Client: An arginine sits on a strand of my target, in a site it shares with a tyrosine, an acidic loop and a hydrophobic stretch. The target is a colicin E3-like ribonuclease domain-containing protein from Mycobacteriales.

Target sequence: MTYTPLPRDSPFLAGLERVSRNGGPHRFRDDDYIYEYDPTHGGELEIYNRQGYHRGVANVMTGEVIKPAVKGRRIDV

Starting minibinder, 84 residues: MSEEIERLLLELARSLRERPDDIEAMLKIYSNMRKFKALSEDVLLKAIRELRKAAARASPESRPNIEILIEDLEDIIKRKRRAQ

Consultant: That arginine is R55, and the binder meets the site with helices 2 and 4. All structures and outcomes here are computed predictions, plausible but untested by experiment. Each variant is compared with the template, the best design so far.

Client: Binder S31 hydrogen-bonds to the backbone of target V65. True or false: S31T would outperform the starting design.

Consultant: True, by prediction, and it becomes the template. Threonine keeps the bond and also rests against target E64, probably helped by its extra methyl group.

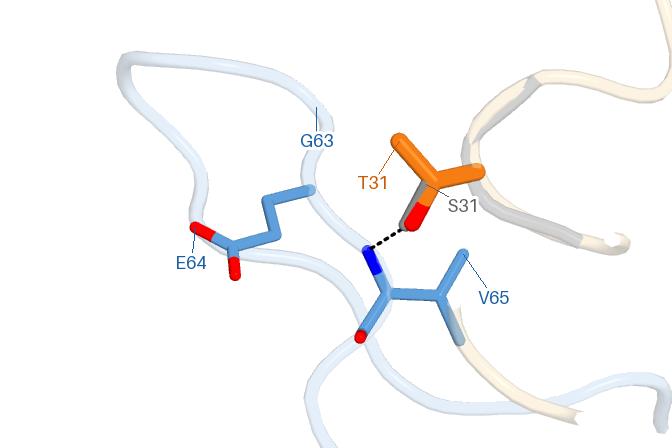
S31T beside target G63, E64 and V65, with the old side chain gray, the new one orange and target residues blue. Only one of the repeated predictions is pictured each time, with dashes for its possible hydrogen bonds; the text goes by what most predictions agree on, which may be fewer bonds.

Client: Binder L27 lies against target V65, I66, K67 and P68. Does L27K gain or lose affinity?

Consultant: It loses predicted affinity. Lysine hydrogen-bonds to the I66 backbone but gives up K67 and P68. A charge may suit this largely nonpolar stretch poorly.

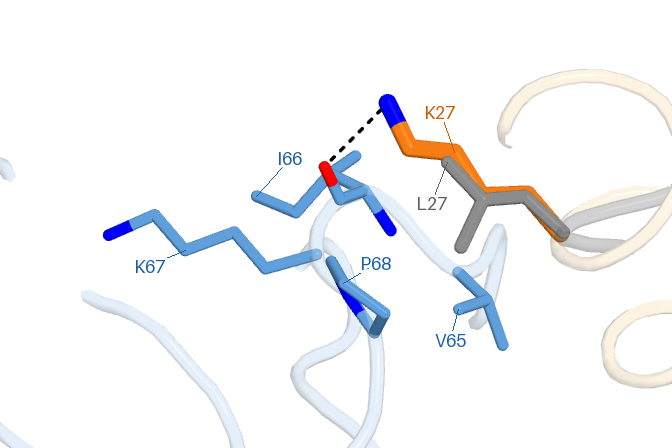
L27K with target V65, I66, K67 and P68.

Client: Binder R34 touches target F12, D30, Y33 and Y35, while binder D72 bonds to Y33 and R55. What does R34A with D72Q do to the interaction?

Consultant: It loosens the modelled interaction greatly, leaving no reliable bound arrangement. Removing the salt bridges to D30 and R55 is a likely cause, though their shares are unknown.

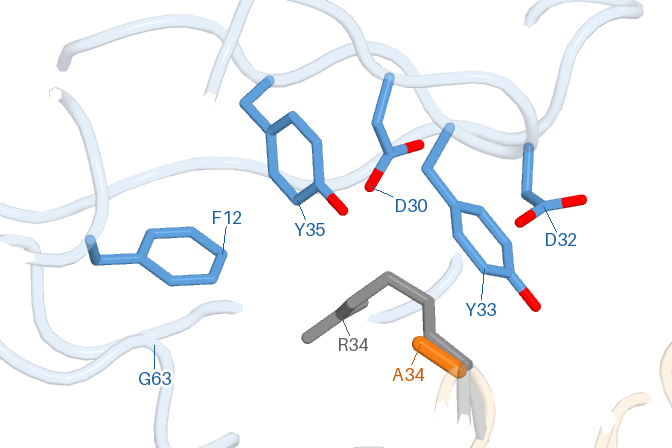
R34A overlaid on the earlier design's pose, near target F12, D30, Y33 and Y35.

Client: Binder L27 covers target V65 through P68, and binder I68 leans on target R55. What does L27M with I68G do to binding?

Consultant: It strengthens predicted binding, and both mutations enter the template. Methionine keeps leucine's partners, while glycine hardly reaches R55. Binder K37 gains a salt bridge to target D31, but binder Y30 and R34 lose polar contacts. The helices may settle differently, and neither mutation can be credited alone.

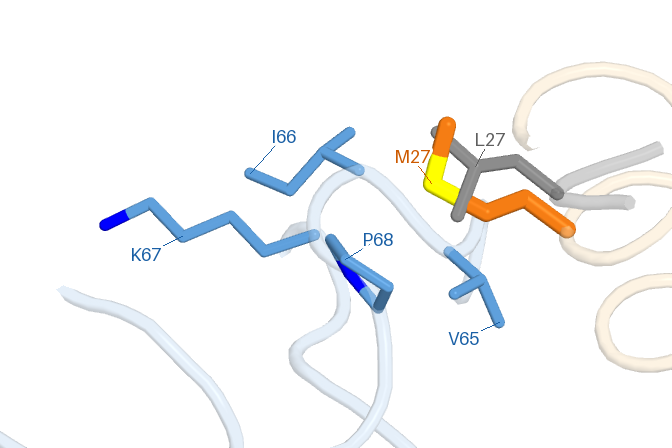
L27M with target V65, I66, K67 and P68.

Client: Binder Y30 and D72 both contact target R55, and D72 also bonds to target Y33. Which direction does binding move with Y30F and D72A?

Consultant: Steeply downward in the model, with no dependable placement. Both side chains lose their polar groups, which probably leaves that part of the target poorly partnered.

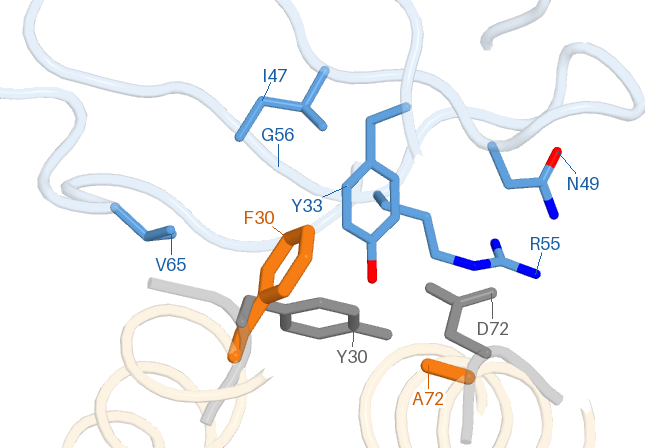
Y30F and D72A around target Y33, N49 and R55.

Client: Binder T31 bonds to the target's V65 backbone, and binder R34 now just grazes target F12 and D32. True or false: T31Y with R34H would outperform the template.

Consultant: False, it is expected to underperform badly, and its position is uncertain. Tyrosine may be too bulky so near the target backbone, but histidine could also contribute.

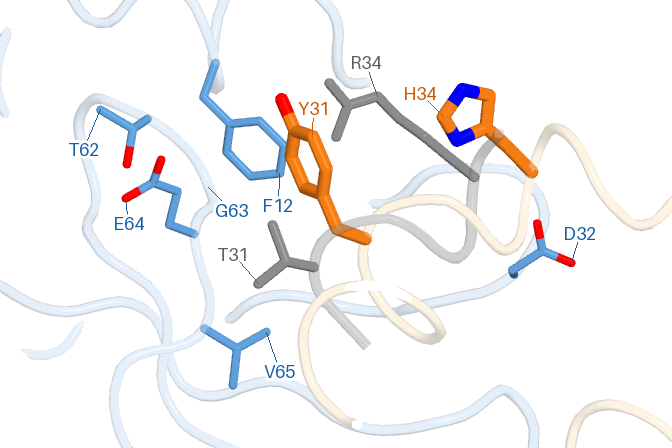
T31Y and R34H near target F12, D32, E64 and V65.

Client: Binder K37 forms a salt bridge with target D31. Does K37E gain or lose affinity?

Consultant: It loses computed affinity. Glutamate ends up close to target D31 and D32, so repulsion presumably replaces attraction.

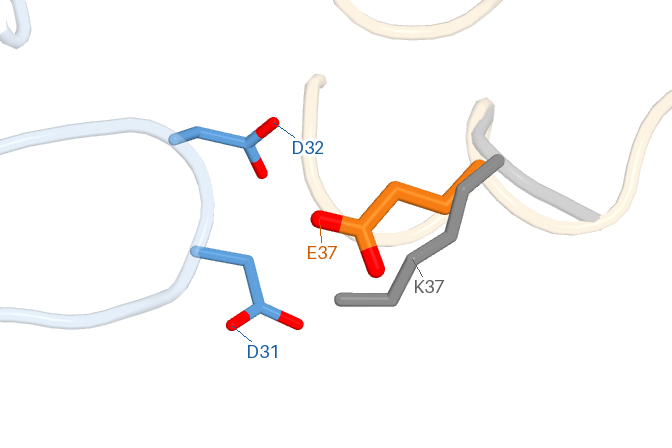
K37E with target D31 and D32.

Client: Binder M27 spans target V65 through P68, and binder T31 holds the V65 backbone. Say what M27G with T31S does to the interaction.

Consultant: It loosens the predicted interaction sharply. Glycine only brushes V65, and serine bonds to the backbone of target G63 instead. Lost packing probably adds to the cost of undoing S31T.

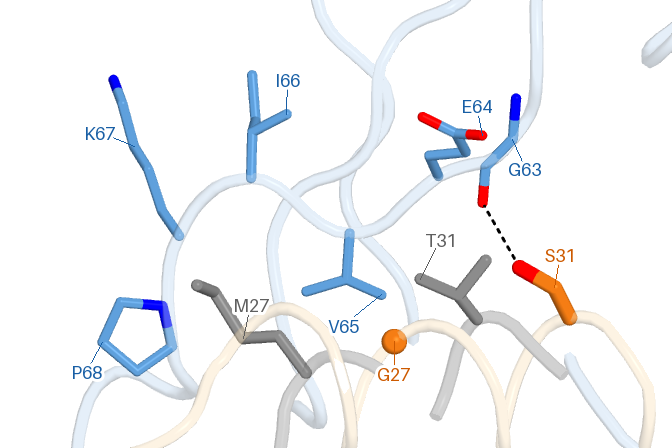
M27G and T31S along target G63 through P68.

Client: Binder I76 skims target D32, while binder R79 forms a salt bridge with D32 and bonds to the D31 backbone. What does I76G with R79M do to binding?

Consultant: It weakens modelled binding greatly. Neither replacement keeps a lasting contact. The missing charge is a likely cause, and glycine may also destabilize the helix.

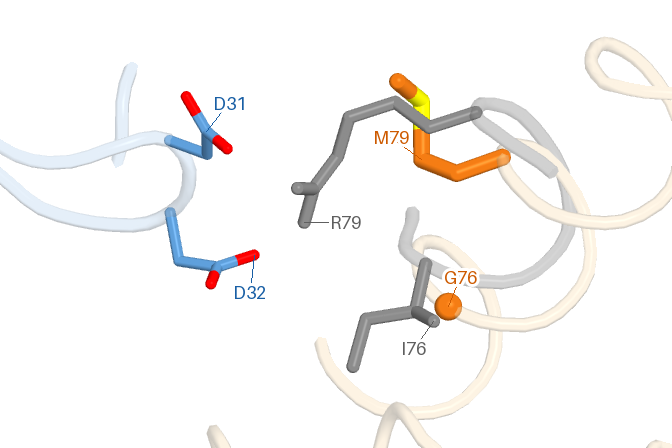
I76G and R79M beside target D31 and D32.

Client: Binder Y30 lies against target R55, and binder R34 is in faint contact with target F12 and D32. Which direction does binding move with Y30S and R34H?

Consultant: Far downward, by prediction. Serine meets target V65 rather than R55, and histidine finds no stable partner. Both may be too short for their positions, though the pair cannot be separated here.

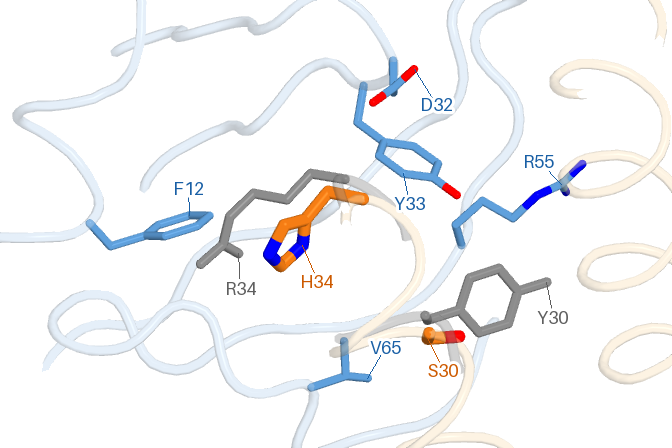
Y30S and R34H with target F12, D32, R55 and V65.

Client: Binder I23 rests on target P68, and binder R79 holds target D31 and D32. True or false: I23Y with R79N would outperform the template.

Consultant: False, it is predicted to underperform. Tyrosine still meets P68, but asparagine scarcely reaches D32. Binder Y30 and R34 regain polar contacts, which may cushion the lost salt bridge.

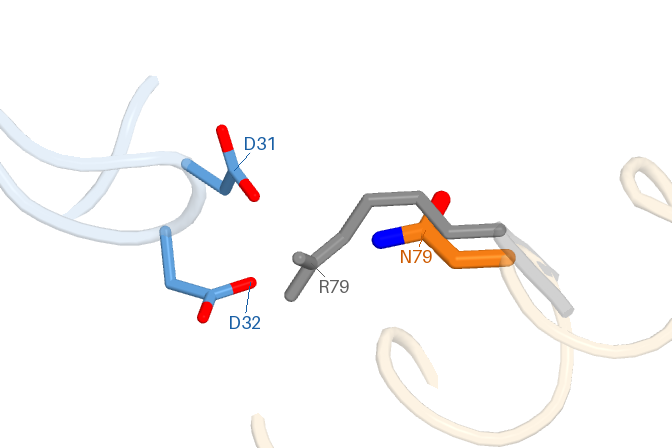
R79N beside target D31 and D32.

Client: Binder M27 covers target V65 through P68, and binder Y30 leans on target R55. Does M27N with Y30M gain or lose affinity?

Consultant: Neither; computed affinity is about unchanged, so the template stays. Asparagine keeps only V65 and K67, while the new methionine reaches target Y33, R55 and V65. Broader packing at position 30 may offset the loss at 27.

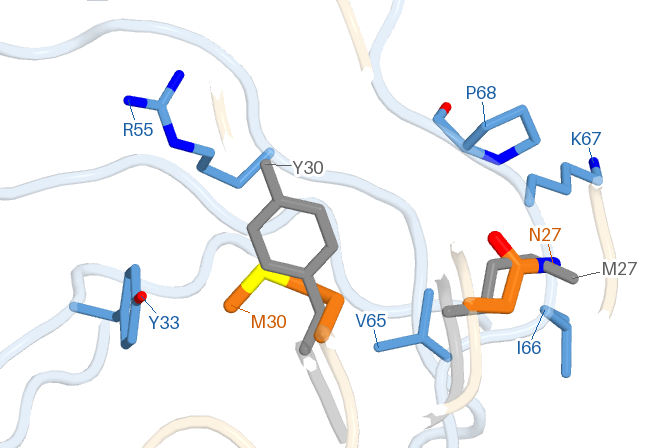
M27N and Y30M with target Y33, R55 and V65 through P68.

Client: Starting again from binder M27 on that stretch, what does M27T alone do to the interaction?

Consultant: It loosens the modelled interaction. Threonine retains target V65 and K67 but misses I66 and P68. A short, branched side chain apparently cannot cover the same surface.

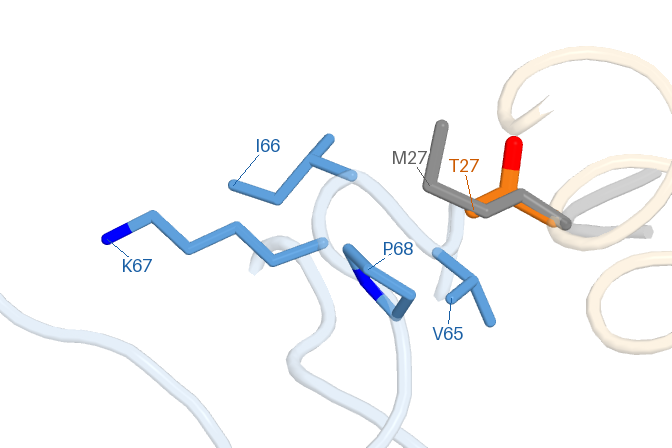
M27T along target V65, I66, K67 and P68.

Client: Binder M33 sits against target Y33, and binder D72 bonds to both Y33 and R55. What does M33K with D72E do to binding?

Consultant: It weakens predicted binding severely, and no trustworthy complex emerges. Glutamate keeps the charge but may be too long for aspartate's geometry, while lysine puts a charge into a packing position. Either could be responsible.

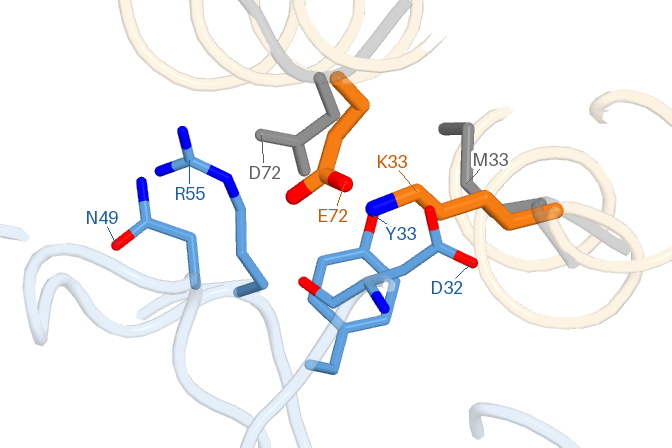
M33K and D72E overlaid on the earlier design's pose, near target D32, Y33, N49 and R55.

Client: Binder E71 forms a salt bridge with target R55, as binder R79 does with target D32. Which direction does binding move with E71Q and R79S?

Consultant: Sharply downward in the model. Glutamine only grazes R55, and serine has no consistent contact. Helix 4 loses both charge pairs, which probably explains the fall.

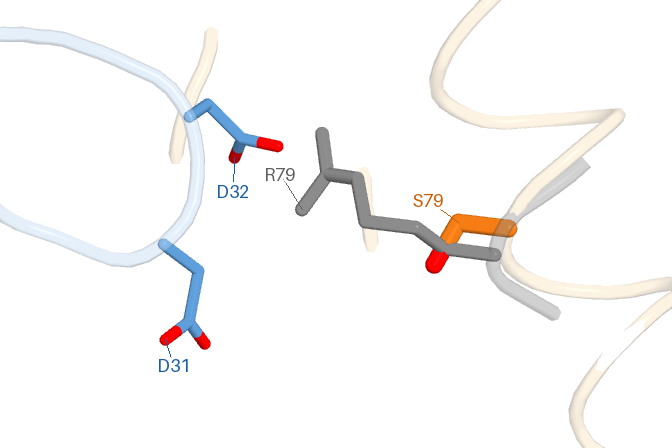
R79S with target D31 and D32.

Client: Take binder R79 by itself, with its hold on target D31 and D32. True or false: R79I would outperform the template.

Consultant: False, it is expected to fall far short. Isoleucine merely brushes target D32 and R50. This single mutation suggests that arginine's charge and reach matter at the acidic loop.

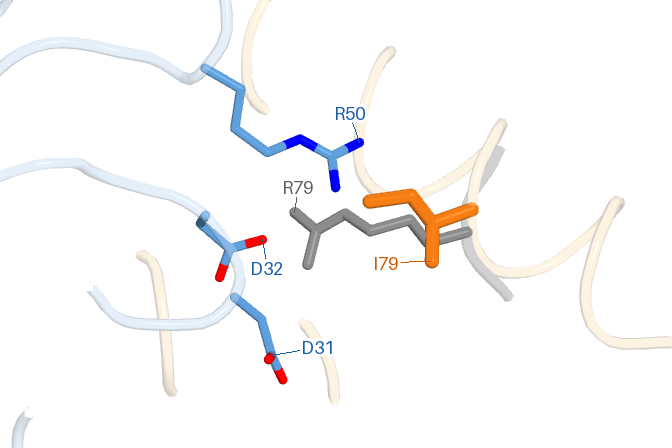
R79I near target D31, D32 and R50.

Client: Binder R34 skims target F12 and D32, while binder R79 bonds to the acidic loop. Does R34N with R79A gain or lose affinity?

Consultant: It loses a great deal of predicted affinity, and the binder cannot be placed reliably. Losing R79 could be enough, so asparagine's part is unclear.

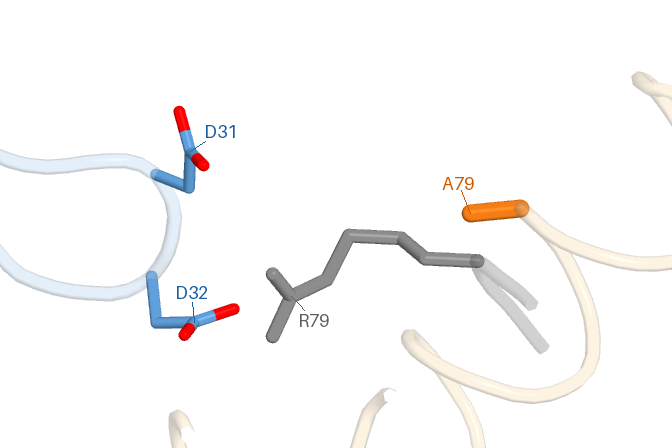
R79A beside target D31 and D32.

Client: Binder Y30 rests on target R55. Say what Y30F alone does to the interaction.

Consultant: It loosens the computed interaction greatly. Phenylalanine actually touches more of the target: Y33, I47, R55 and V65. However, binder T31 loses its backbone bond, M33 its packing and K37 its salt bridge, even as R34 gains polar contacts. The ring may shift helix 2 once its hydroxyl is gone. The contacts don't fully explain this, since that hydroxyl has no target hydrogen bond in the template and methionine is tolerated alongside M27N.

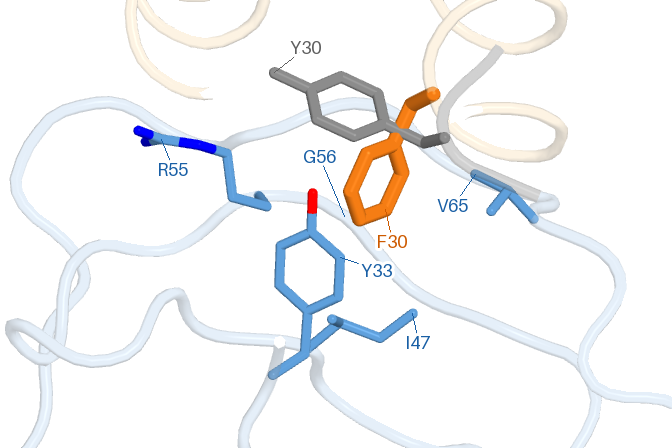
Y30F among target Y33, I47, R55 and V65.

Client: Binder M26 has no lasting target contact, and binder N65 touches target A69 and bonds to its backbone. What does M26Y with N65L do to binding?

Consultant: It strengthens predicted binding, and both mutations join the template. Tyrosine hydrogen-bonds to the target's R55 backbone and lies against P68. Leucine gives up the backbone bond but covers P68 and A69, and binder Y30 recovers its bond to R55. Added packing around the proline and the new bonds probably help, though neither mutation is seen alone.

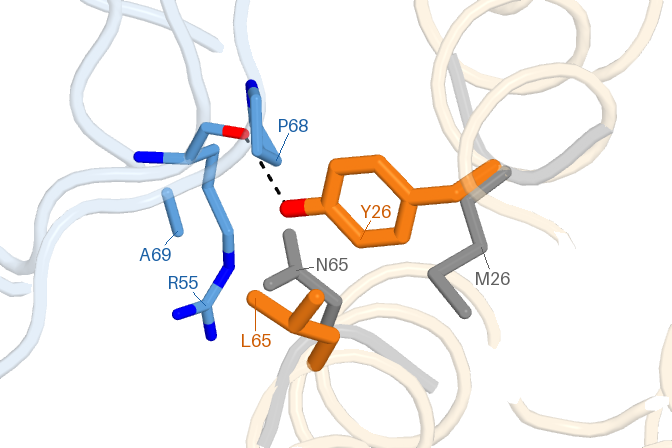
M26Y and N65L with target R55, P68 and A69.

Client: Which design is best overall?

Consultant: That last template, carrying M26Y, L27M, S31T, N65L and I68G. It is predicted to bind far better than the start, with a confidently modelled interface.

Final sequence: MSEEIERLLLELARSLRERPDDIEAYMKIYTNMRKFKALSEDVLLKAIRELRKAAARASPESRPLIEGLIEDLEDIIKRKRRAQ

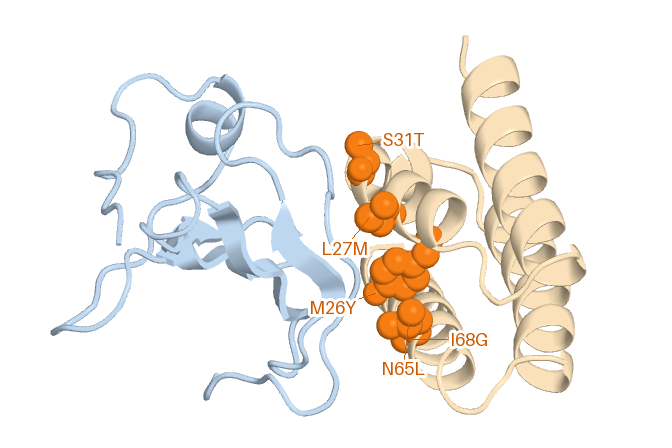
The whole final complex, with the target pale blue, the binder pale orange and side chains that differ from the start as orange spheres.

Client: What does this target want from a binder?

Consultant: The predictions favor positive side chains facing the target's acidic loop, D30 through D32. Binder R79 and K37 have the clearest support, while R34 changes only alongside other mutations. Around target R55 and Y33, they favor keeping the binder's acidic E71 and D72, with Y30 and M33 for packing, though only Y30 is examined alone.

Along target E64 through A69, they favor threonine at binder position 31 for its backbone bond, a long nonpolar side chain at 27, and tyrosine at 26 paired with leucine at 65. They argue against an acid at 37, an uncharged residue at 79, lysine or threonine at 27, and phenylalanine at 30, however conservative that swap looks.